Student: The target is a DUF7718 domain-containing protein from unclassified Candidatus Micrarchaeota, possibly just one domain, and the binder is an antibody Fv.

Target: MEKKKGKIVVSDGAIIHWEKEFAGRPPKMVGFSVSLVASGLKGGPCVWRADTSHGFAHEHQEWNGLRIPLRGKDYNKLYENCLEKISENHRRYMELFKEKRQEK

Starting binder: VH: QVQLVQSGAEVKKPGASVKVSCKAFGYTFTLYLIHWVRQAPGQGLEWVGWIHRILGLTRYAQKFQGRVTMTRDTSISTAYMELSRLRSDDTAVYYCARAQNEENPEILAYWGQGTMVTVSS VL: DIQMTQSPSSVSASVGDRVTIACQASQSEIEILNWYQQRPGKAPQLLIYKASSLASGVPSRFSGSGSGTDFTLTINSLQPEDFATYYCQQSHLNLLTFGGGTKLEIK

Computed backbone of the complex, before any changes:
Amino acid sequence: MEKKKGKIVVSDGAIIHWEKEFAGRPPKMVGFSVSLVASGLKGGPCVWRADTSHGFAHEHQEWNGLRIPLRGKDYNKLYENCLEKISENHRRYMELFKEKRQEK
Amino acid sequence: QVQLVQSGAEVKKPGASVKVSCKAFGYTFTLYLIHWVRQAPGQGLEWVGWIHRILGLTRYAQKFQGRVTMTRDTSISTAYMELSRLRSDDTAVYYCARAQNEENPEILAYWGQGTMVTVSS
Amino acid sequence: DIQMTQSPSSVSASVGDRVTIACQASQSEIEILNWYQQRPGKAPQLLIYKASSLASGVPSRFSGSGSGTDFTLTINSLQPEDFATYYCQQSHLNLLTFGGGTKLEIK
Repeated sequence: MEKKKGKIVVSDGAIIHWEKEFAGRPPKMVGFSVSLVASGLKGGPCVWRADTSHGFAHEHQEWNGLRIPLRGKDYNKLYENCLEKISENHRRYMELFKEKRQEK
Repeated sequence: QVQLVQSGAEVKKPGASVKVSCKAFGYTFTLYLIHWVRQAPGQGLEWVGWIHRILGLTRYAQKFQGRVTMTRDTSISTAYMELSRLRSDDTAVYYCARAQNEENPEILAYWGQGTMVTVSS
Repeated sequence: DIQMTQSPSSVSASVGDRVTIACQASQSEIEILNWYQQRPGKAPQLLIYKASSLASGVPSRFSGSGSGTDFTLTINSLQPEDFATYYCQQSHLNLLTFGGGTKLEIK
């Protein structure tokens, strides 16, 4: 079983952290996680993530606590779709998270 | 075998724009950054920026902010760099380079052959 | 931006010599340090990555070392094909900077 990880800076104060897990011959992706991290906020909180920790892919919206299943069997496609989702939404996700923290 | 093939040499006048292409061959299954690096005649290497194939996100060196635009067409495995408002000191060979792999996006393991851009009045 | 100062800017040496090239970062926050070789008229080639790892196909006479802000490239027993220009490159938060280069010339 092989694991890979990395990070990509999306904007000033926002970083994507990703991990992938592979198994079998030929290697097949059997797990992943992708996290949008607010590196410009105290503690570097995770704002949004997708992962396969429970045997299937789902997203976590940290501003409201919801877990939403992601449909499909192809983890490579789902991983790419998650990256596209972050690309399209990271500013909105950051704003929602900040608004939730202010309500406390 | 990873191969990056760039578009041909360009001659431009000051004030014009140039768009250089970089087509990738020999890989279709991993996610890489494509970097652009330039080299003026007799000078050193200068990093211009990168584009992420899936995200479409870009990062540019401060010197090029506002004048450079990087794009991609994933359907033909091609990245583009456009430099506008050209001046004579933009005369250089422009290289594209691919990251070693997805987890090491800042290690420039594969290089295109270079595209000479000449800006003359 | 983190700046990379490379020294010397040029060096003359003979086949068989040992040469050391230095690279210094303006800040200690750099996350990675790589070295590239560029022969005249050719594109650069990756030589060393992560300060000390040799790229595929690179002869063992090349070695890299260093940490923090100070890094070195050492070439033991120079060969004719080693006369080229060498560049260091750092990265911090996915932003890259090259050193000014060191031209290695035959004496």

What is the site like?

Tutor: It spans strands bearing lysines and hydrophobic side chains, along with a neighbouring helical surface. All structures and outcomes here are computed, with no affinity measurements behind them. Numbering is sequential along each chain. Binder residues carry VH or VL, and all others are the target's.

Student: Take VH Leu33Tyr, where the leucine has no steady target contact. How does it compare with the starting baseline?

Tutor: It is predicted to bind comparably, so the baseline stays. The tyrosine and VH Leu55 both pick up Ile8, but packing on Glu80 and Val9 is lost elsewhere, perhaps cancelling the benefit.

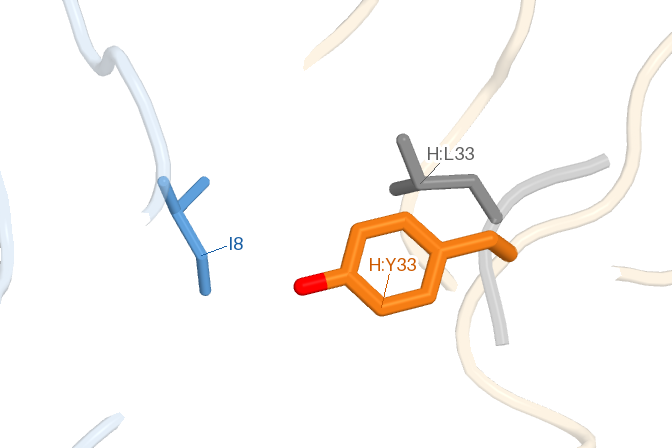
VH Leu33Tyr beside target Ile8, with the old side chain gray, the new one orange and the target blue. Here and below, any dashes link polar atoms that lie close in one sampled model; only those that persist from model to model count as bonds in the text.

Student: In VH His52Leu/VL Leu93Tyr, the histidine grazes Ile8 and Leu83, and the old leucine grazes Val9. Is affinity gained or lost?

Tutor: Predicted affinity is lost. No reliable bound arrangement emerges, so contacts cannot tell us which replacement is responsible.

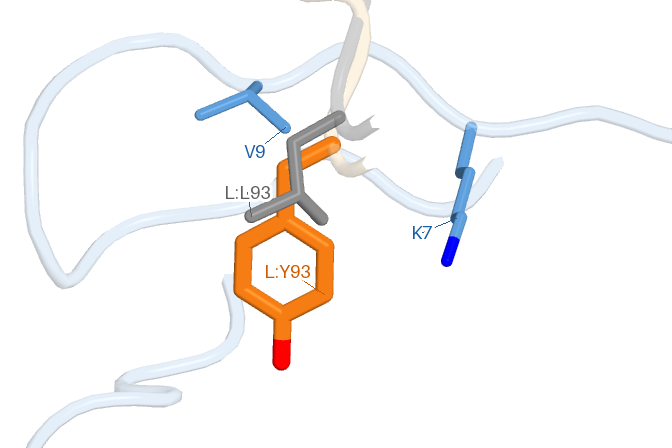
VL Leu93Tyr with target Lys7 and Val9.

Student: Is VH Leu55Asn/Glu102Phe an improvement? The leucine rests against Ile16, Leu83 and Ser87, with a backbone hydrogen bond to Ser87. The glutamate lies against Trp18 and Tyr79, hydrogen-bonds to Tyr79 and forms a salt bridge with Lys20.

Tutor: No, it is a large predicted step backward, with no dependable placement on the target. Putting a polar group on a hydrophobic patch and removing a charge pair could both contribute.

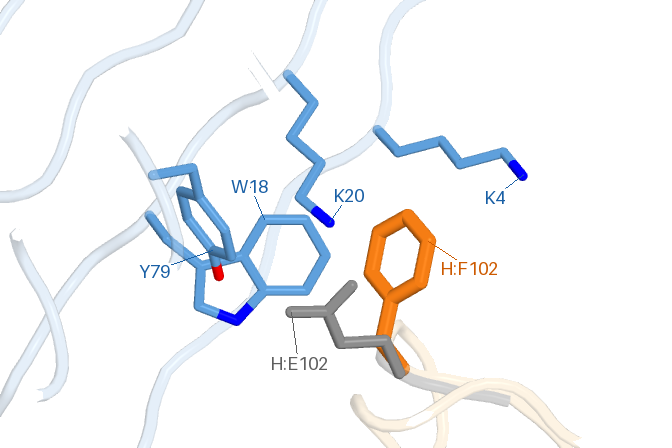
VH Glu102Phe overlaid on the baseline pose, near target Lys4, Trp18, Lys20 and Tyr79.

Student: How does VH Ile54Asn affect the favourability of binding? This CDR-H2 isoleucine only brushes Glu80, Leu83 and Glu84.

Tutor: Computed favourability goes up, and this candidate becomes the baseline. The asparagine just skims Glu84, while VH Arg59 gains a salt bridge with Asp12 and VL Asn94 settles against Val9. A polar residue may suit this acidic rim better than a scarcely buried hydrophobic one.

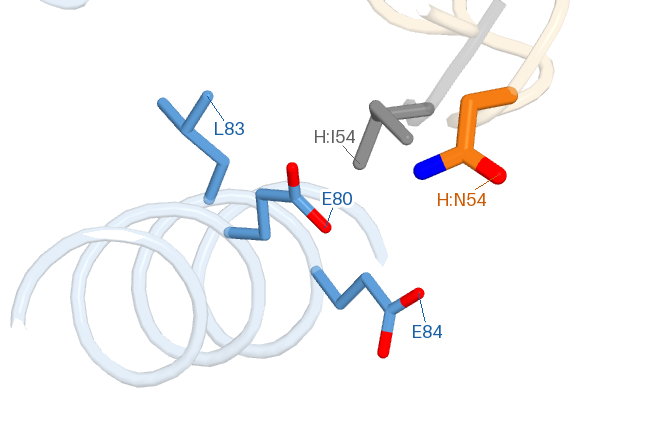
VH Ile54Asn with target Glu80, Leu83 and Glu84.

Student: How does VH Leu31Arg/VH Leu57Ala/VL Glu31Trp compare? At the outset VH Leu31 lies against Tyr79 and Glu80. VH Leu57 covers Val10, and VL Glu31 pairs with Lys7.

Tutor: It is predicted to bind far worse, and its position is uncertain. Lost hydrophobic bulk and a lost salt bridge are plausible causes, though no replacement is isolated.

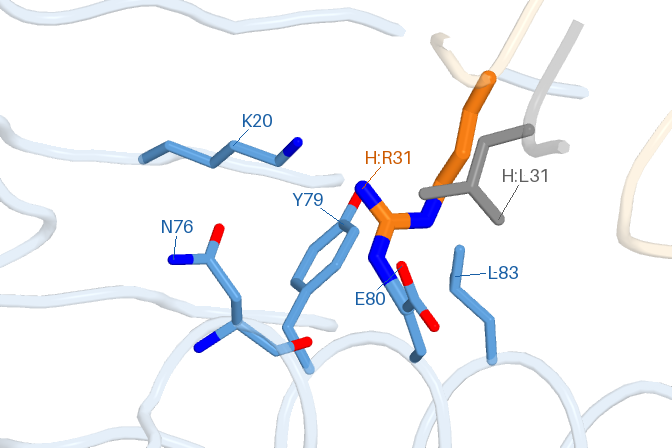
VH Leu31Arg near target Lys20, Tyr79 and Glu80.

Student: Does VH Leu57Met/Glu103Arg gain or lose affinity? The leucine touches Val10, while the glutamate bridges to Lys4 and leans on Trp18.

Tutor: It loses a great deal of predicted affinity, leaving no trustworthy pose. Arginine may repel Lys4, but the methionine could also matter.

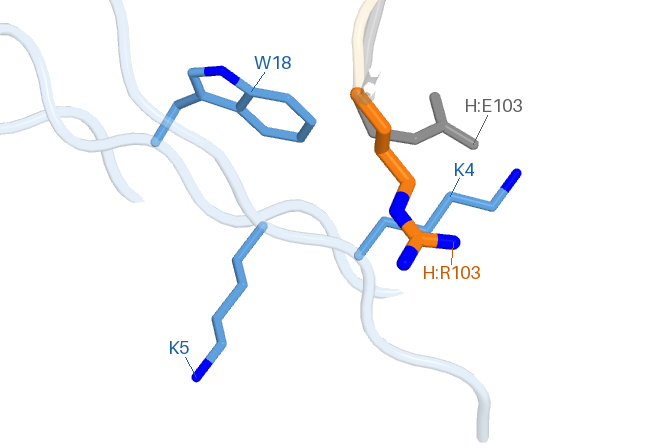
VH Glu103Arg with target Lys4, Lys5 and Trp18.

Student: VL Glu31Gln changes only the CDR-L1 glutamate paired with Lys7. Is that an improvement?

Tutor: No, the prediction is a step backward. Glutamine finds no lasting contact, and VH Glu102 loses its packing on Tyr79, although VH Arg59 gains a hydrogen bond to Val9's backbone. Since glutamine is about the size of glutamate, the charge is probably what counts.

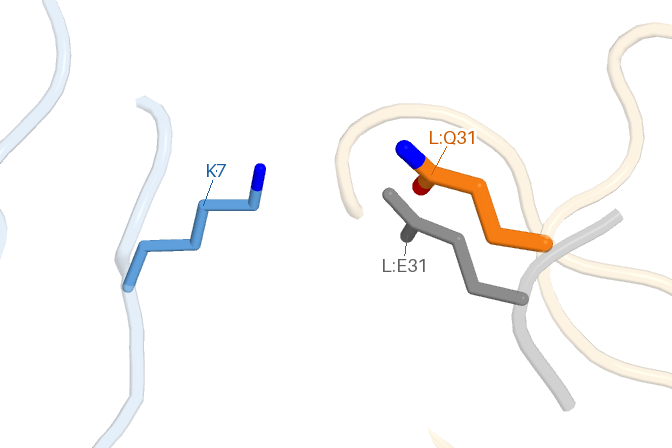
VL Glu31Gln with target Lys7.

Student: What does VH Leu55Ile/VL Leu93Phe do to favourability? The VH leucine sits on Leu83, Glu84 and Ser87, and the VL leucine hardly reaches Lys7 and Val9.

Tutor: Computed favourability goes down. Isoleucine keeps those partners and adds a backbone hydrogen bond to Ser87, while phenylalanine presses against Val9. These contacts don't explain the decline.

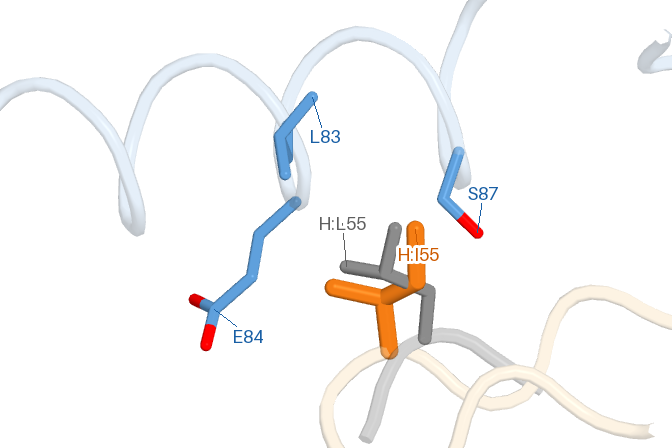
VH Leu55Ile with target Leu83, Glu84 and Ser87.

Student: How does VH Arg59Ile/Glu103Leu/Pro105Tyr compare? The arginine touches Val9 and pairs with Asp12, the glutamate touches Trp18 and pairs with Lys4, and the proline grazes Lys7.

Tutor: It is expected to bind far worse, and no pose is convincing. Both salt bridges become impossible, which may hurt, as may fitting tyrosine into proline's place in the loop.

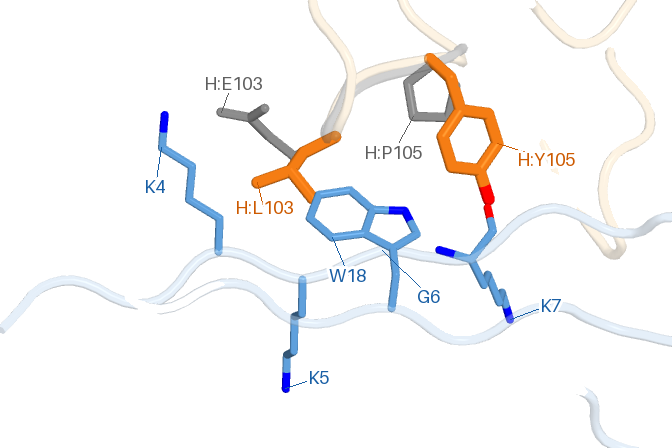
VH Glu103Leu/Pro105Tyr overlaid on the baseline pose, near target Lys4, Lys7 and Trp18.

Student: In VH Leu33Tyr/Ala99Gly, neither old residue contacts the target steadily. Does affinity rise or fall?

Tutor: Predicted affinity rises greatly, making this the baseline. Tyrosine lightly touches Lys7 and Ile8, and glycine makes no steady contact. VH Arg59 gains Ser11, while VH Glu102 loses packing on Tyr79. That hardly explains so large a gain. Tyrosine alone is neutral in the starting design, so glycine may make room for it or relax CDR-H3, but we lack glycine alone for comparison.

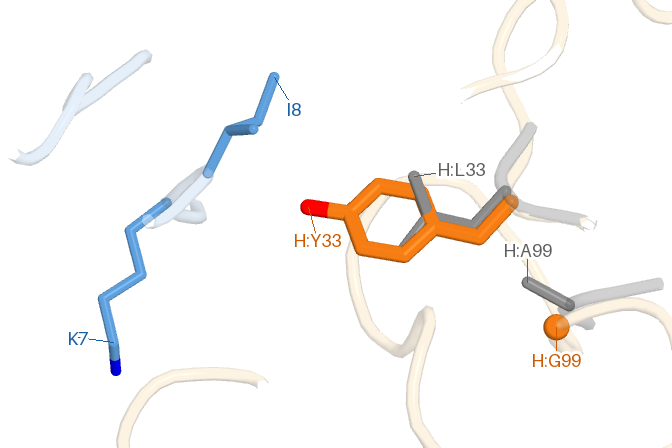
VH Leu33Tyr/Ala99Gly with target Lys7 and Ile8.

Student: Is VH Leu31Asp/VH Ala109Asp/VL Asn94Gln an improvement? The leucine touches Tyr79, the alanine has no steady partner, and the asparagine lies against Val9 and hydrogen-bonds to its backbone.

Tutor: Yes, a predicted improvement, and it becomes the baseline. Neither aspartate holds a target contact. Glutamine hydrogen-bonds to the backbone of Lys7 and Val9 and lies along both and Ile8. VH His52 also gains Ile8, and VH Arg53 pairs with Glu80, though close to the like-charged Lys20. Glutamine's longer reach along the strand may help, but the credit belongs to the set.

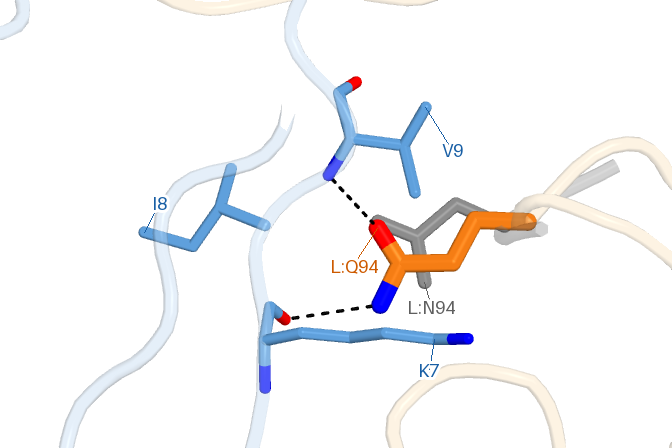
VL Asn94Gln with target Lys7, Ile8 and Val9.

Student: How does favourability respond to VH Tyr33Asn/Asn54Val/Arg59Asn? The tyrosine skims Lys7 and Ile8, the old asparagine skims Glu80, and the arginine engages Val9 and Asp12.

Tutor: Modelled favourability falls sharply. Valine reaches Leu83, but VH Asn33 has no steady partner and VH Asn59 only brushes Val9. Losing the Asp12 salt bridge and the aromatic ring may outweigh the new packing.

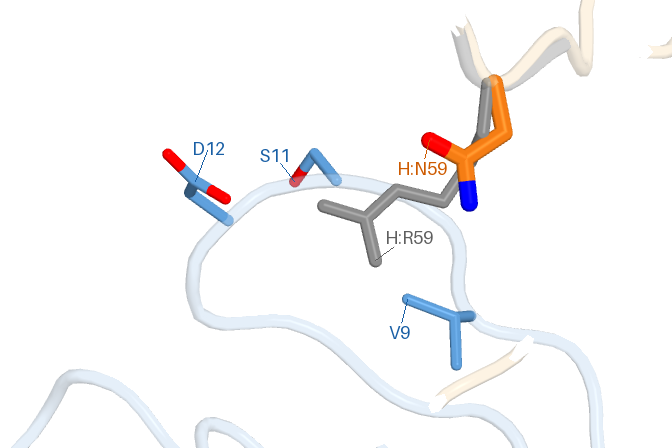
VH Arg59Asn with target Val9, Ser11 and Asp12.

Student: How does VH Glu103Gln compare? In this baseline the glutamate rests on Lys4 and Trp18 without a salt bridge.

Tutor: It is predicted to bind comparably, so the baseline stays. Glutamine keeps both contacts, suggesting that a negative charge is dispensable here.

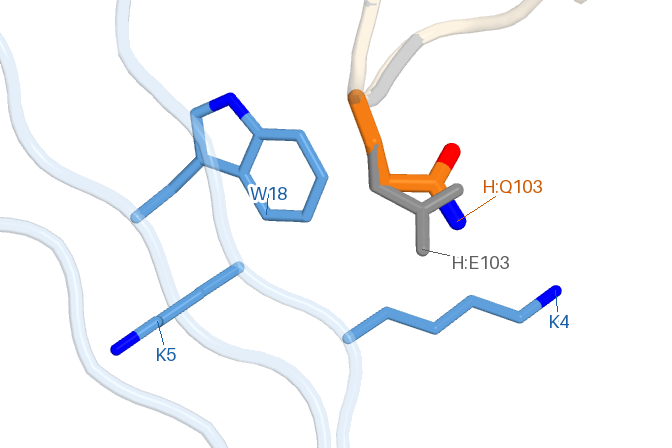
VH Glu103Gln with target Lys4, Lys5 and Trp18.

Student: Does VH Tyr33Leu/VL Gln94Asn gain or lose affinity? It restores starting residues where tyrosine grazes Lys7 and Ile8 and glutamine runs from Lys7 to Val9.

Tutor: It loses predicted affinity. Leucine has no steady contact, asparagine holds only Val9, and VH His52 lets go of Ile8. Reduced coverage of the strand is a likely reason, with either replacement potentially contributing.

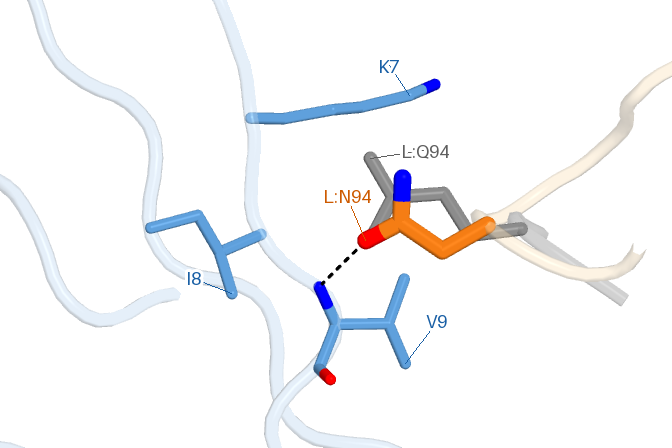
VL Gln94Asn with target Lys7, Ile8 and Val9.

Student: Is VH His52Ile/VL Glu31Gln/VL Gln94Glu an improvement? The histidine touches Ile8, the old glutamate pairs with Lys7, and the old glutamine bonds to the strand's backbone.

Tutor: No, it is a major predicted setback, without a reliable pose. VL Glu31Gln is already unfavourable alone, and glutamate at VL 94 lacks the amide's hydrogen-bond donor, which may add to the cost.

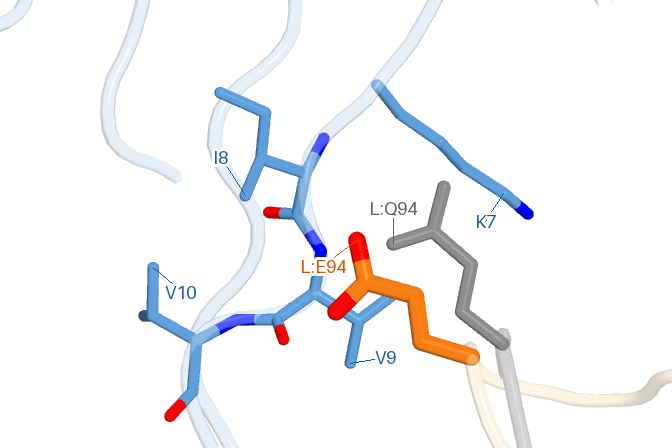
VL Gln94Glu overlaid on the baseline pose, along target Lys7 to Val10.

Student: How does VH Leu57Val affect favourability? The leucine now contacts Ile8, Val10 and Ser87.

Tutor: Computed favourability is about unchanged, and the baseline stays. Valine retains only Val10, while VH Arg59 adds contacts with Ser11 and Val9's backbone. Covering Val10 may be enough here.

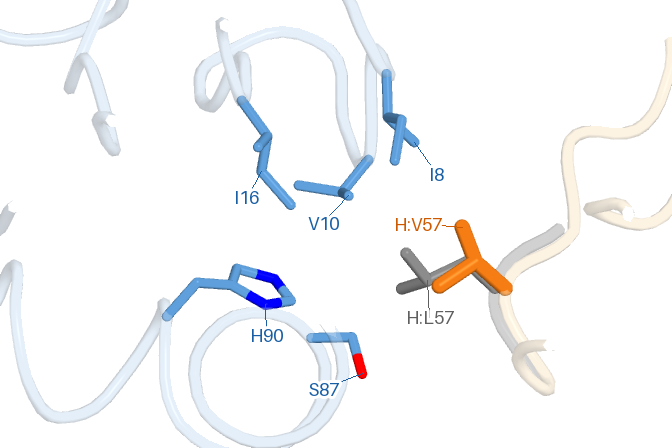
VH Leu57Val near target Ile8, Val10 and Ser87.

Student: How does VH Leu55Arg/VL Gln94Tyr compare? The leucine sits on Leu83, Glu84 and Ser87, and the glutamine spans Lys7 to Val9.

Tutor: It is predicted to bind far worse. Arginine finds no steady partner, and tyrosine keeps Lys7 and Ile8 but loses Val9. The pair probably loosens the hold on helix and strand together.

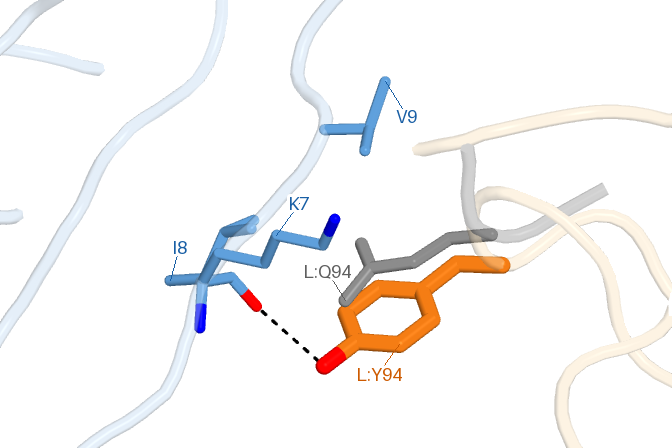
VL Gln94Tyr with target Lys7, Ile8 and Val9.

Student: Which candidate comes out best overall?

Tutor: The one carrying VH Leu31Asp/Leu33Tyr/Ile54Asn/Ala99Gly/Ala109Asp and VL Asn94Gln. It is predicted to bind far better than the start, with a confidently modelled interface.

Its sequence: VH: QVQLVQSGAEVKKPGASVKVSCKAFGYTFTDYYIHWVRQAPGQGLEWVGWIHRNLGLTRYAQKFQGRVTMTRDTSISTAYMELSRLRSDDTAVYYCARGQNEENPEILDYWGQGTMVTVSS VL: DIQMTQSPSSVSASVGDRVTIACQASQSEIEILNWYQQRPGKAPQLLIYKASSLASGVPSRFSGSGSGTDFTLTINSLQPEDFATYYCQQSHLQLLTFGGGTKLEIK

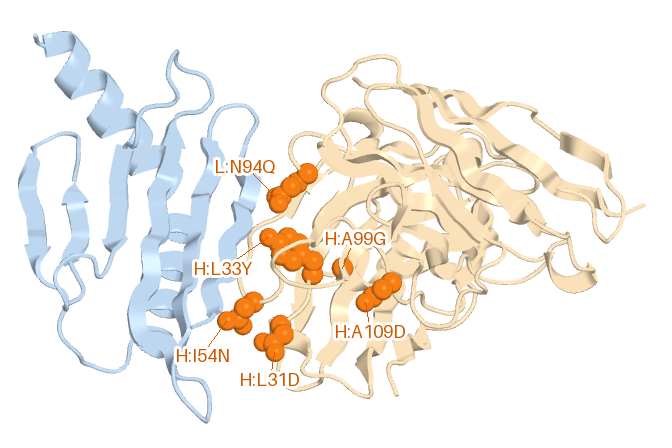
The final complex, with the target pale blue, the binder pale orange and side chains that differ from the start as orange spheres.

Student: What does this target want from a binder?

Tutor: Along the strand, the predictions favour glutamine at VL 94 for backbone hydrogen bonds, a negative charge at VL 31 for Lys7, and arginine at VH 59 for Asp12. They favour leucine at VH 55 against the helix, leucine or valine at VH 57 over Val10, and polar asparagine at VH 54. Around Trp18, they favour glutamate at VH 102 facing Lys20, with glutamate or glutamine at VH 103. VH Tyr33 and VH Gly99 are favoured together despite little direct contact.

They disfavour removing the partners of Lys7, Asp12 and Lys20, shortening VL Gln94, putting polar residues at VH 55, and placing a positive charge beside Lys4. Of those warnings, only the one about Lys7 rests on a single replacement, and the others are inferred from combinations.